# Side-chain replacements in an antibody against ferrous iron transport protein A

The antibody covered a patch of bacterial ferrous iron transport protein A where helices lie beside strands, presenting hydrophobic side chains, backbone groups and scattered charges.

Target sequence: MRNLTHGKLNTEYIIKAVETNDKELKEFLFTLGCYEGETVTIISILAENYVIAVKDARYSIDKDLAEVISI

Starting heavy and light variable domains: VH: EVQLLESGGGLVQPGGSLRLSCAASGFTLSSYAMSWVRQAPGKGLEWVSTIDQPRGITYDAESVKGRFTISRDNSKNTLYLQMNSLRAEDTAVYYCAKNYPIDEDIYTRSALDPWGQGTLVTVSS VL: QSALTQPRSVSGSPGQSVTISCTGTRSGMGMDHGLSWYQQHPGKAPKVIIYDVSKRPSGVPDRFSGSKSGNTASLTISGLQAEDEADYYCSAVYLGKHLFGGGTKVTVL

Here is the predicted structure of the unmutated complex.
Amino acid sequence: MRNLTHGKLNTEYIIKAVETNDKELKEFLFTLGCYEGETVTIISILAENYVIAVKDARYSIDKDLAEVISI
Amino acid sequence: EVQLLESGGGLVQPGGSLRLSCAASGFTLSSYAMSWVRQAPGKGLEWVSTIDQPRGITYDAESVKGRFTISRDNSKNTLYLQMNSLRAEDTAVYYCAKNYPIDEDIYTRSALDPWGQGTLVTVSS
Amino acid sequence: QSALTQPRSVSGSPGQSVTISCTGTRSGMGMDHGLSWYQQHPGKAPKVIIYDVSKRPSGVPDRFSGSKSGNTASLTISGLQAEDEADYYCSAVYLGKHLFGGGTKVTVL
Repeated sequence: MRNLTHGKLNTEYIIKAVETNDKELKEFLFTLGCYEGETVTIISILAENYVIAVKDARYSIDKDLAEVISI
Repeated sequence: EVQLLESGGGLVQPGGSLRLSCAASGFTLSSYAMSWVRQAPGKGLEWVSTIDQPRGITYDAESVKGRFTISRDNSKNTLYLQMNSLRAEDTAVYYCAKNYPIDEDIYTRSALDPWGQGTLVTVSS
Repeated sequence: QSALTQPRSVSGSPGQSVTISCTGTRSGMGMDHGLSWYQQHPGKAPKVIIYDVSKRPSGVPDRFSGSKSGNTASLTISGLQAEDEADYYCSAVYLGKHLFGGGTKVTVL
């Protein structure tokens, strides 16, 4: 099972799951639109920070957050 | 030329409510994320709440979640903080601040510039 | 217990340098991107002096510099002057929330 850090730049992926026991992290990602069935695209990677596009907006998330997004 | 002016502070009893206002001039308030930050007397800075620009998502500090509501009125170019169920520990100077985007299209990266002068809220029996 | 740890105070003589550390508890605390430093004189609102780890806003003297190594950011004030006596706060954004360090009082001897 691969996560977002295994994804290619500028490629749209469908989120399969958000896999974490951290409730605050999961709630934050859900608020951004990062949940099962939504699409996410990696725009760039800057020093292990992932700039992602989701629901018409761009966010910078660290590698730890990207690792919990199953694609 | 960019200015933020807070108002609406005052003395209130525990359990009471206040609405703070932050009038913005020199920029369109709805084009930026906006934040409230407070400072209790003799203490450090504590972030309170943010309303972000792209989708109007609000973020609240755990200490105020469910009691305080950030909002804005774009026709008046004004930010608000509705404070309910006030407690003694809410006593502070409340600052509004404009989120300065470090990258225009990336909404999780900002500094706070400029800040208003602050308005004092005192919660006391 | 702030998620960003600063020393309570530092001091230096005029013309010397002082350095303030700001340490996060994890790499995702915004230390790489978006970390900012604020100066606050008594009775005044804070003012940003460093953003995005190391960038200075217009009007901030170049004797203020910022850097980062690992989970620790540093603010250095070189050529220390009397008006630099103030409180300094680091700040970062984590999970949509702004975090502030506890603040560092700089004393000019």

Residues are numbered sequentially along each chain, without an antibody numbering scheme. All structures and binding outcomes here came from computation, with no experiments behind them. Each design was compared with the parent, the best design up to that point.

## Heavy-chain R55Y and light-chain L95Y

This design ranked far lower than the parent. In CDR-H2, heavy-chain R55 had hydrogen-bonded to target Y59 and the backbone of target T31 and L32. In CDR-L3, light-chain L95 had packed against target E24, F28 and L65. No reliable pose emerged, and either rigid ring could have been responsible.

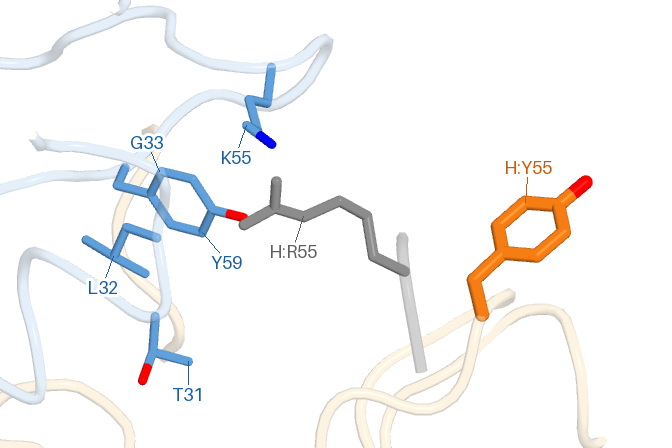
Heavy-chain R55Y on the parent's pose near target T31, L32 and Y59, with the old side chain gray, the new orange and the target blue. Throughout, dashed lines are the polar contacts of just the one model drawn; only those that persist from model to model count as bonds in the text.

## Heavy-chain T108I and light-chain K97A

These replacements also ranked far lower. Heavy-chain T108, in CDR-H3, had touched target Y59 and hydrogen-bonded to the target S60 backbone, while light-chain K97 formed a salt bridge with target E24. Neither new side chain can make such polar bonds, though the uncertain pose left the cause open.

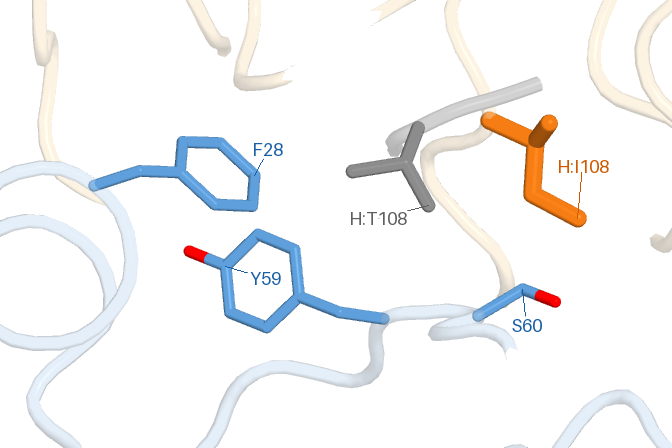
Heavy-chain T108I beside target F28, Y59 and S60.

## Heavy-chain R55V and light-chain K97R

The pair ranked far below the parent and could not be placed confidently. Light-chain K97R preserved the charge that had faced target E24. Valine lacks the reach and hydrogen-bond donors of heavy-chain R55, making it the likelier culprit.

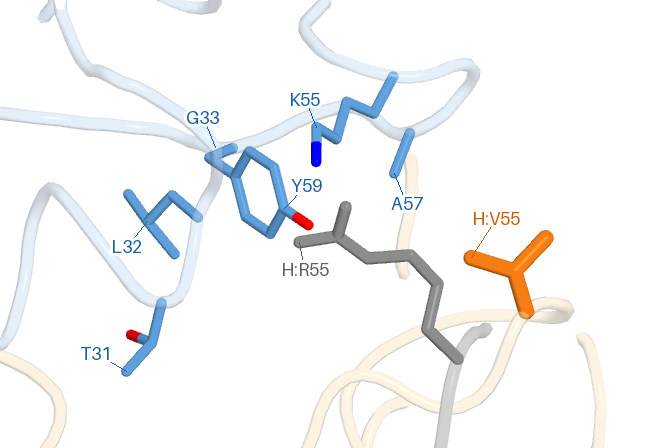
Heavy-chain R55V near target T31, L32 and Y59.

## Heavy-chain I106V and light-chain L95F

Together these ranked lower. Valine shortened a CDR-H3 side chain lying against target V51, Y59 and S60, while phenylalanine added bulk beside target F28 and L65. Without a dependable pose, lost packing and crowding could not be distinguished.

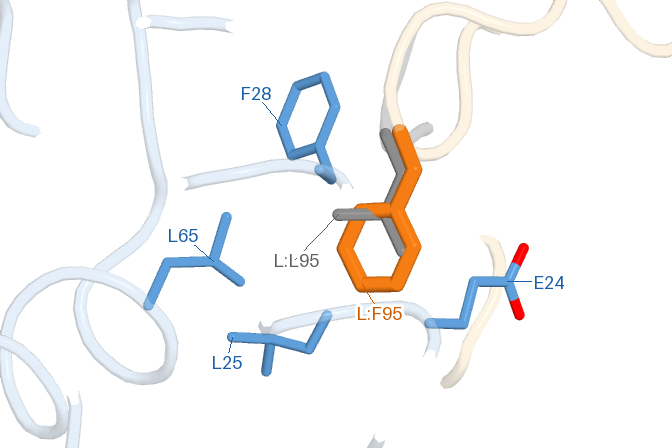
Light-chain L95F with target E24, L25, F28 and L65.

## Heavy-chain Y59F

This design ranked higher and became the parent. The CDR-H2 tyrosine had packed against target F28, and phenylalanine kept that contact while also meeting target T31. Removing the hydroxyl may have let the ring settle differently against the helix.

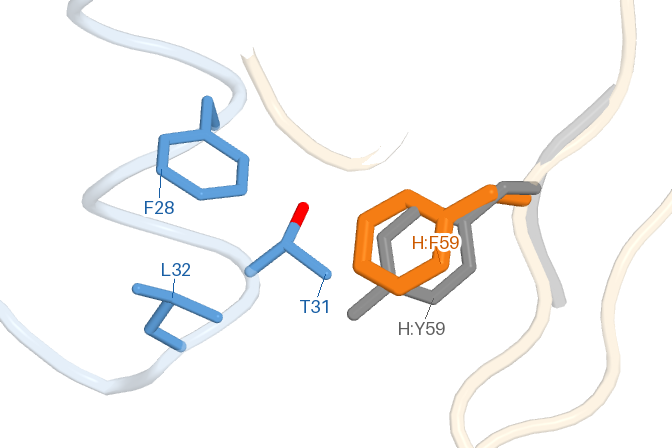
Heavy-chain Y59F beside target F28, T31 and L32.

## Heavy-chain R55F and I57N

The ranking fell far lower, and the pose was unresolved. Phenylalanine could not supply the arginine's hydrogen bonds to target Y59 and the target L32 backbone. Asparagine put a polar amide where isoleucine had rested on target T31. Both losses could have mattered.

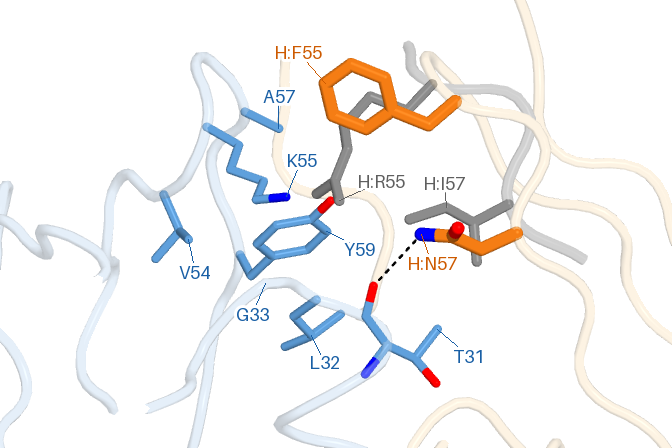
Heavy-chain R55F and I57N near target T31, L32, K55 and Y59.

## Light-chain R26F and G96S

This combination ranked lower. In this parent, light-chain R26 of CDR-L1 formed a salt bridge with target E24, whereas phenylalanine found no lasting contact. Light-chain S96 only grazed target F28, as glycine had. Heavy-chain Y107 also lost its packing against target Y59, so the missing charge may not have been the whole explanation.

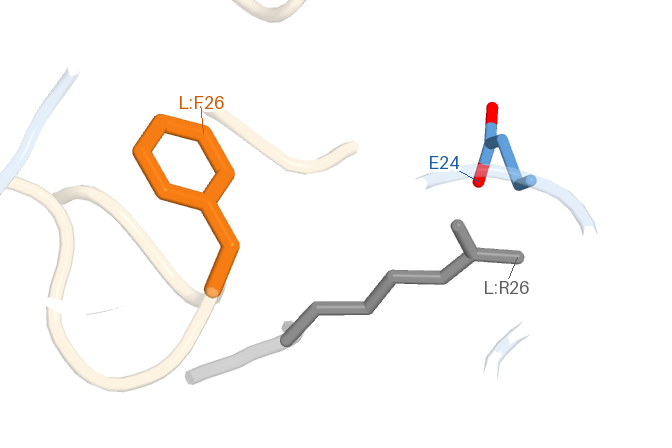
Light-chain R26F and target E24.

## Heavy-chain T108E and light-chain G96H

A far lower ranking followed, with no trustworthy pose. Heavy-chain T108 had lain against target F28 while bonding to the target S60 backbone. Glutamate may have been costly to bury there, and histidine may have crowded the light-chain loop where glycine had brushed target F28.

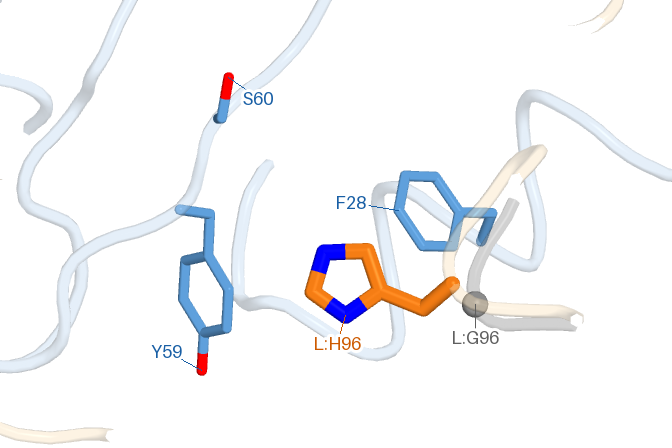
Light-chain G96H with target F28, Y59 and S60.

## Heavy-chain I106V and T108L

These replacements ranked higher and joined Y59F in the parent. Valine retained the contacts with target V51, Y59 and S60. Leucine gave up threonine's hydrogen bond but packed against target F28, L32 and Y59. Heavy-chain Y107 gained a backbone-to-backbone hydrogen bond with target S60, although heavy-chain F59 lost touch with target T31.

Fuller hydrophobic packing plausibly helped, but neither replacement was tested alone. Since I106V was tolerated here, light-chain L95F became the likelier cause of their earlier joint decline.

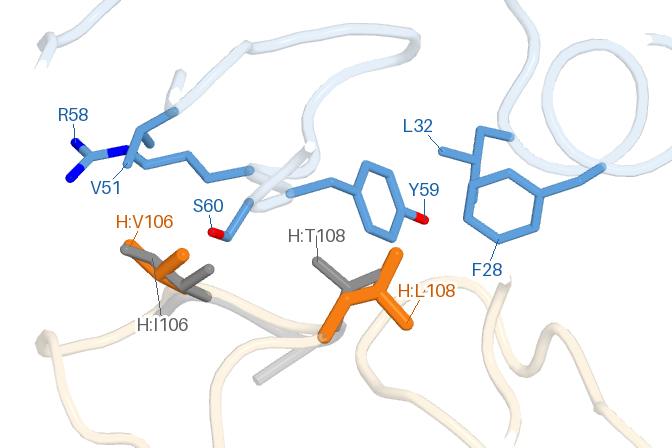
Heavy-chain I106V and T108L among target F28, L32, V51, Y59 and S60.

## Heavy-chain F59Y and Y107S

The design ranked higher, and both replacements were carried forward. The restored heavy-chain Y59 still packed against target F28. Serine, like the tyrosine it replaced, touched target Y59 and made backbone-to-backbone hydrogen bonds with target R58 and S60, which require no ring.

Heavy-chain I57 gained contact with target L32, while heavy-chain D52 lost a hydrogen bond to target Y59. These small shifts did not clearly explain the gain.

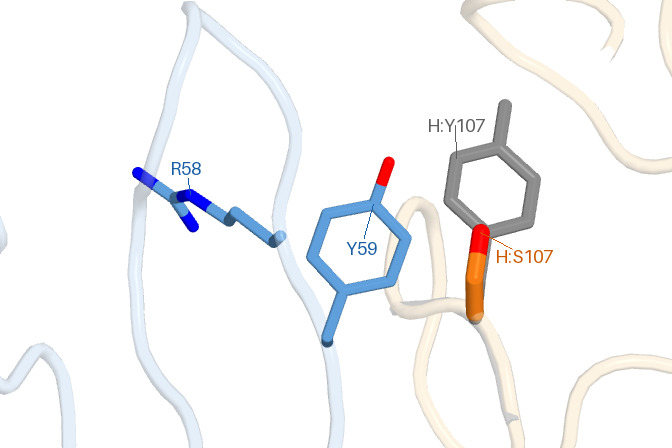
Heavy-chain Y107S beside target R58 and Y59.

## Heavy-chain V106E and light-chain L95I

This pair ranked far lower and yielded no convincing pose. Glutamate introduced charge where valine had lain against target V51 and Y59. Isoleucine moved the branch point of a side chain fitted against target E24, L25, F28 and L65. Either buried charge or altered shape could have hurt.

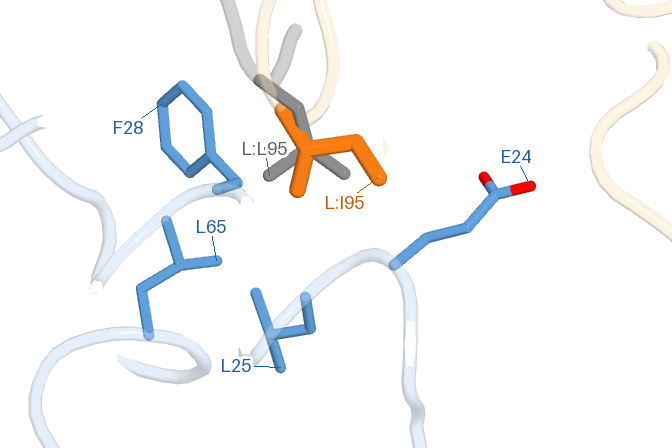
Light-chain L95I with target E24, L25, F28 and L65.

## Heavy-chain L108H

On its own, this replacement ranked far lower. Leucine had packed against target F28, L32 and Y59, but histidine held no stable contact. Heavy-chain S107 lost its packing on target Y59 and its backbone bond to target S60, and light-chain H33 left target I61. The polar ring apparently fitted poorly enough to unsettle other contacts.

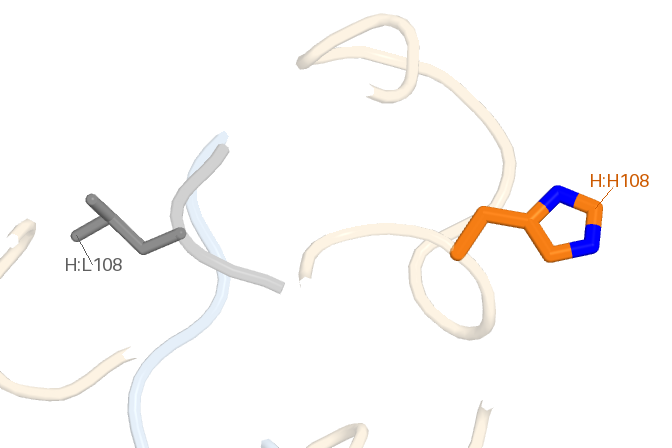
Heavy-chain L108H, with the parent laid onto the new pose.

## Heavy-chain R55G

Glycine here ranked far lower. Arginine had packed against target K55 and A57 and hydrogen-bonded to target Y59 and the target L32 backbone. Glycine kept none of this, and a new contact between heavy-chain I57 and target Y59 did not compensate. This isolated replacement supported the inference that arginine's reach and donors mattered in the earlier pairs too.

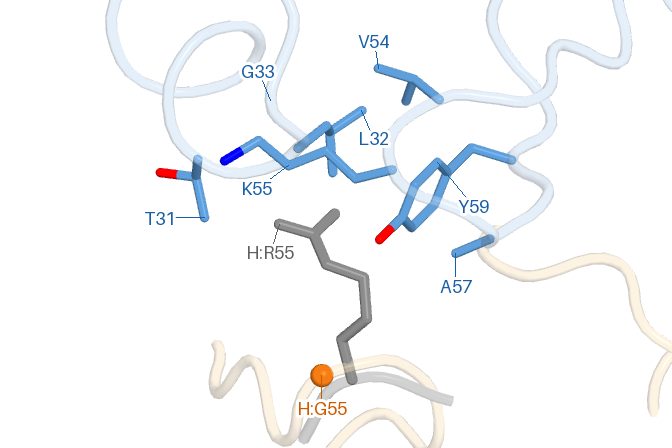
Heavy-chain R55G near target L32, K55, A57 and Y59.

## Heavy-chain L108I and light-chain M31R

The result ranked far below the parent. Isoleucine touched target S60 instead of the leucine's hydrophobic partners. Heavy-chain S107 lost its backbone bond to target S60, and light-chain H33 lost contact with target I61 and D62. Neither residue at light-chain position 31, in CDR-L1, engaged the target consistently. That pointed toward isoleucine's shape, although an indirect effect of arginine remained possible.

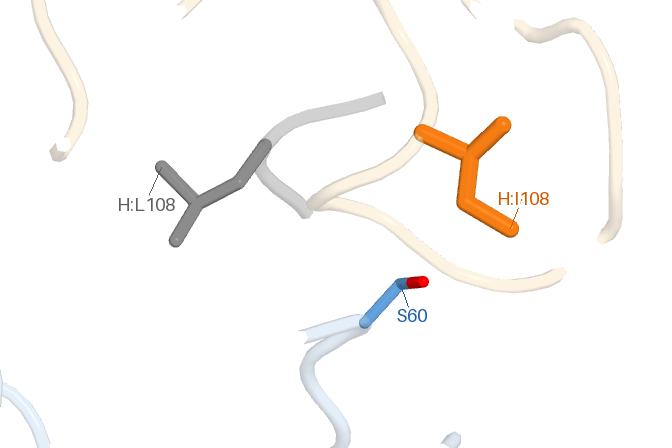
Heavy-chain L108I and target S60, with the parent laid onto the new pose.

## Heavy-chain L108I and light-chain L95D

These too ranked far lower, leaving the pose uncertain. Both leucines had packed against target F28. Besides reshaping the heavy-chain contact, the design put aspartate where light-chain L95 had met hydrophobic residues and acidic target E24, probably adding desolvation cost and repulsion.

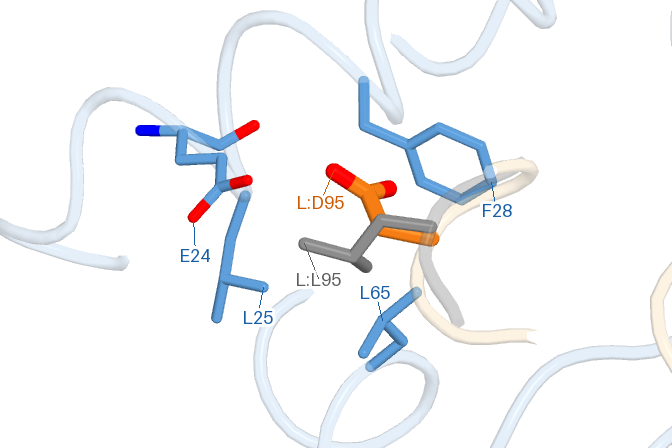
Light-chain L95D on the parent's pose, with target E24, L25, F28 and L65.

## Light-chain R26H

This design ranked about level with the parent, which was retained. The arginine no longer held its earlier salt bridge to target E24, and histidine made no persistent contact either, so there was probably little to lose.

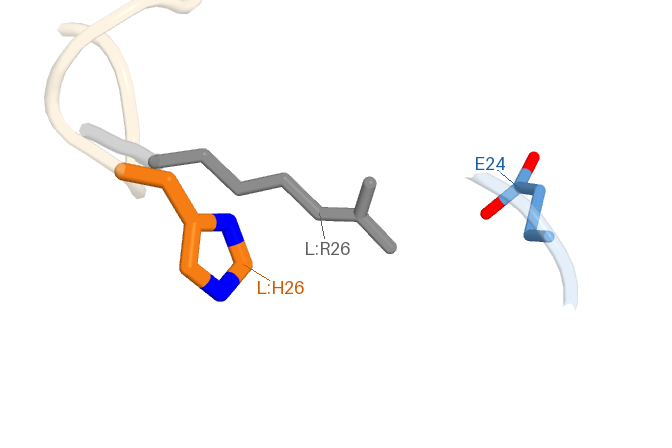
Light-chain R26H and target E24.

## What the predictions favor

The best design carried heavy-chain I106V, Y107S and T108L, with the light chain unchanged. It ranked far higher than the start, and its predicted interface was moderately confident.

Final sequences: VH: EVQLLESGGGLVQPGGSLRLSCAASGFTLSSYAMSWVRQAPGKGLEWVSTIDQPRGITYDAESVKGRFTISRDNSKNTLYLQMNSLRAEDTAVYYCAKNYPIDEDVSLRSALDPWGQGTLVTVSS VL: QSALTQPRSVSGSPGQSVTISCTGTRSGMGMDHGLSWYQQHPGKAPKVIIYDVSKRPSGVPDRFSGSKSGNTASLTISGLQAEDEADYYCSAVYLGKHLFGGGTKVTVL

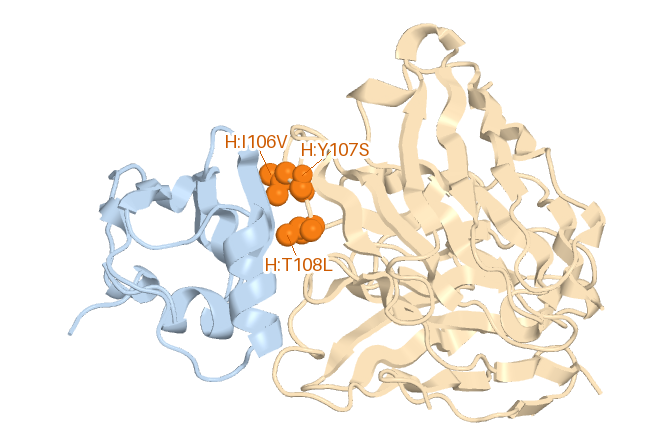
The final complex, with the target pale blue, the antibody pale orange and side chains differing from the start as orange spheres.

The predictions favored arginine at heavy-chain 55, reaching target Y59 and the target L32 backbone, and leucine at heavy-chain 108, against target F28, L32 and Y59. Single replacements supported both. Heavy-chain 106 suited a compact hydrophobic residue, and heavy-chain 107 needed only a small side chain while its backbone paired with target R58 and S60.

Around target F28, the favored residues were tyrosine or phenylalanine at heavy-chain 59 and leucine at light-chain 95. Heavy-chain I57 covered target T31 and L32, and light-chain K97 paired with target E24. Apart from heavy-chain 59, these positions were changed only in combinations, so the evidence was weaker.

For predicted binding, the changes to avoid were removing heavy-chain R55, placing charged or polar groups against the hydrophobic patch, and assuming that isoleucine or an aromatic ring could stand in for a well-fitted leucine.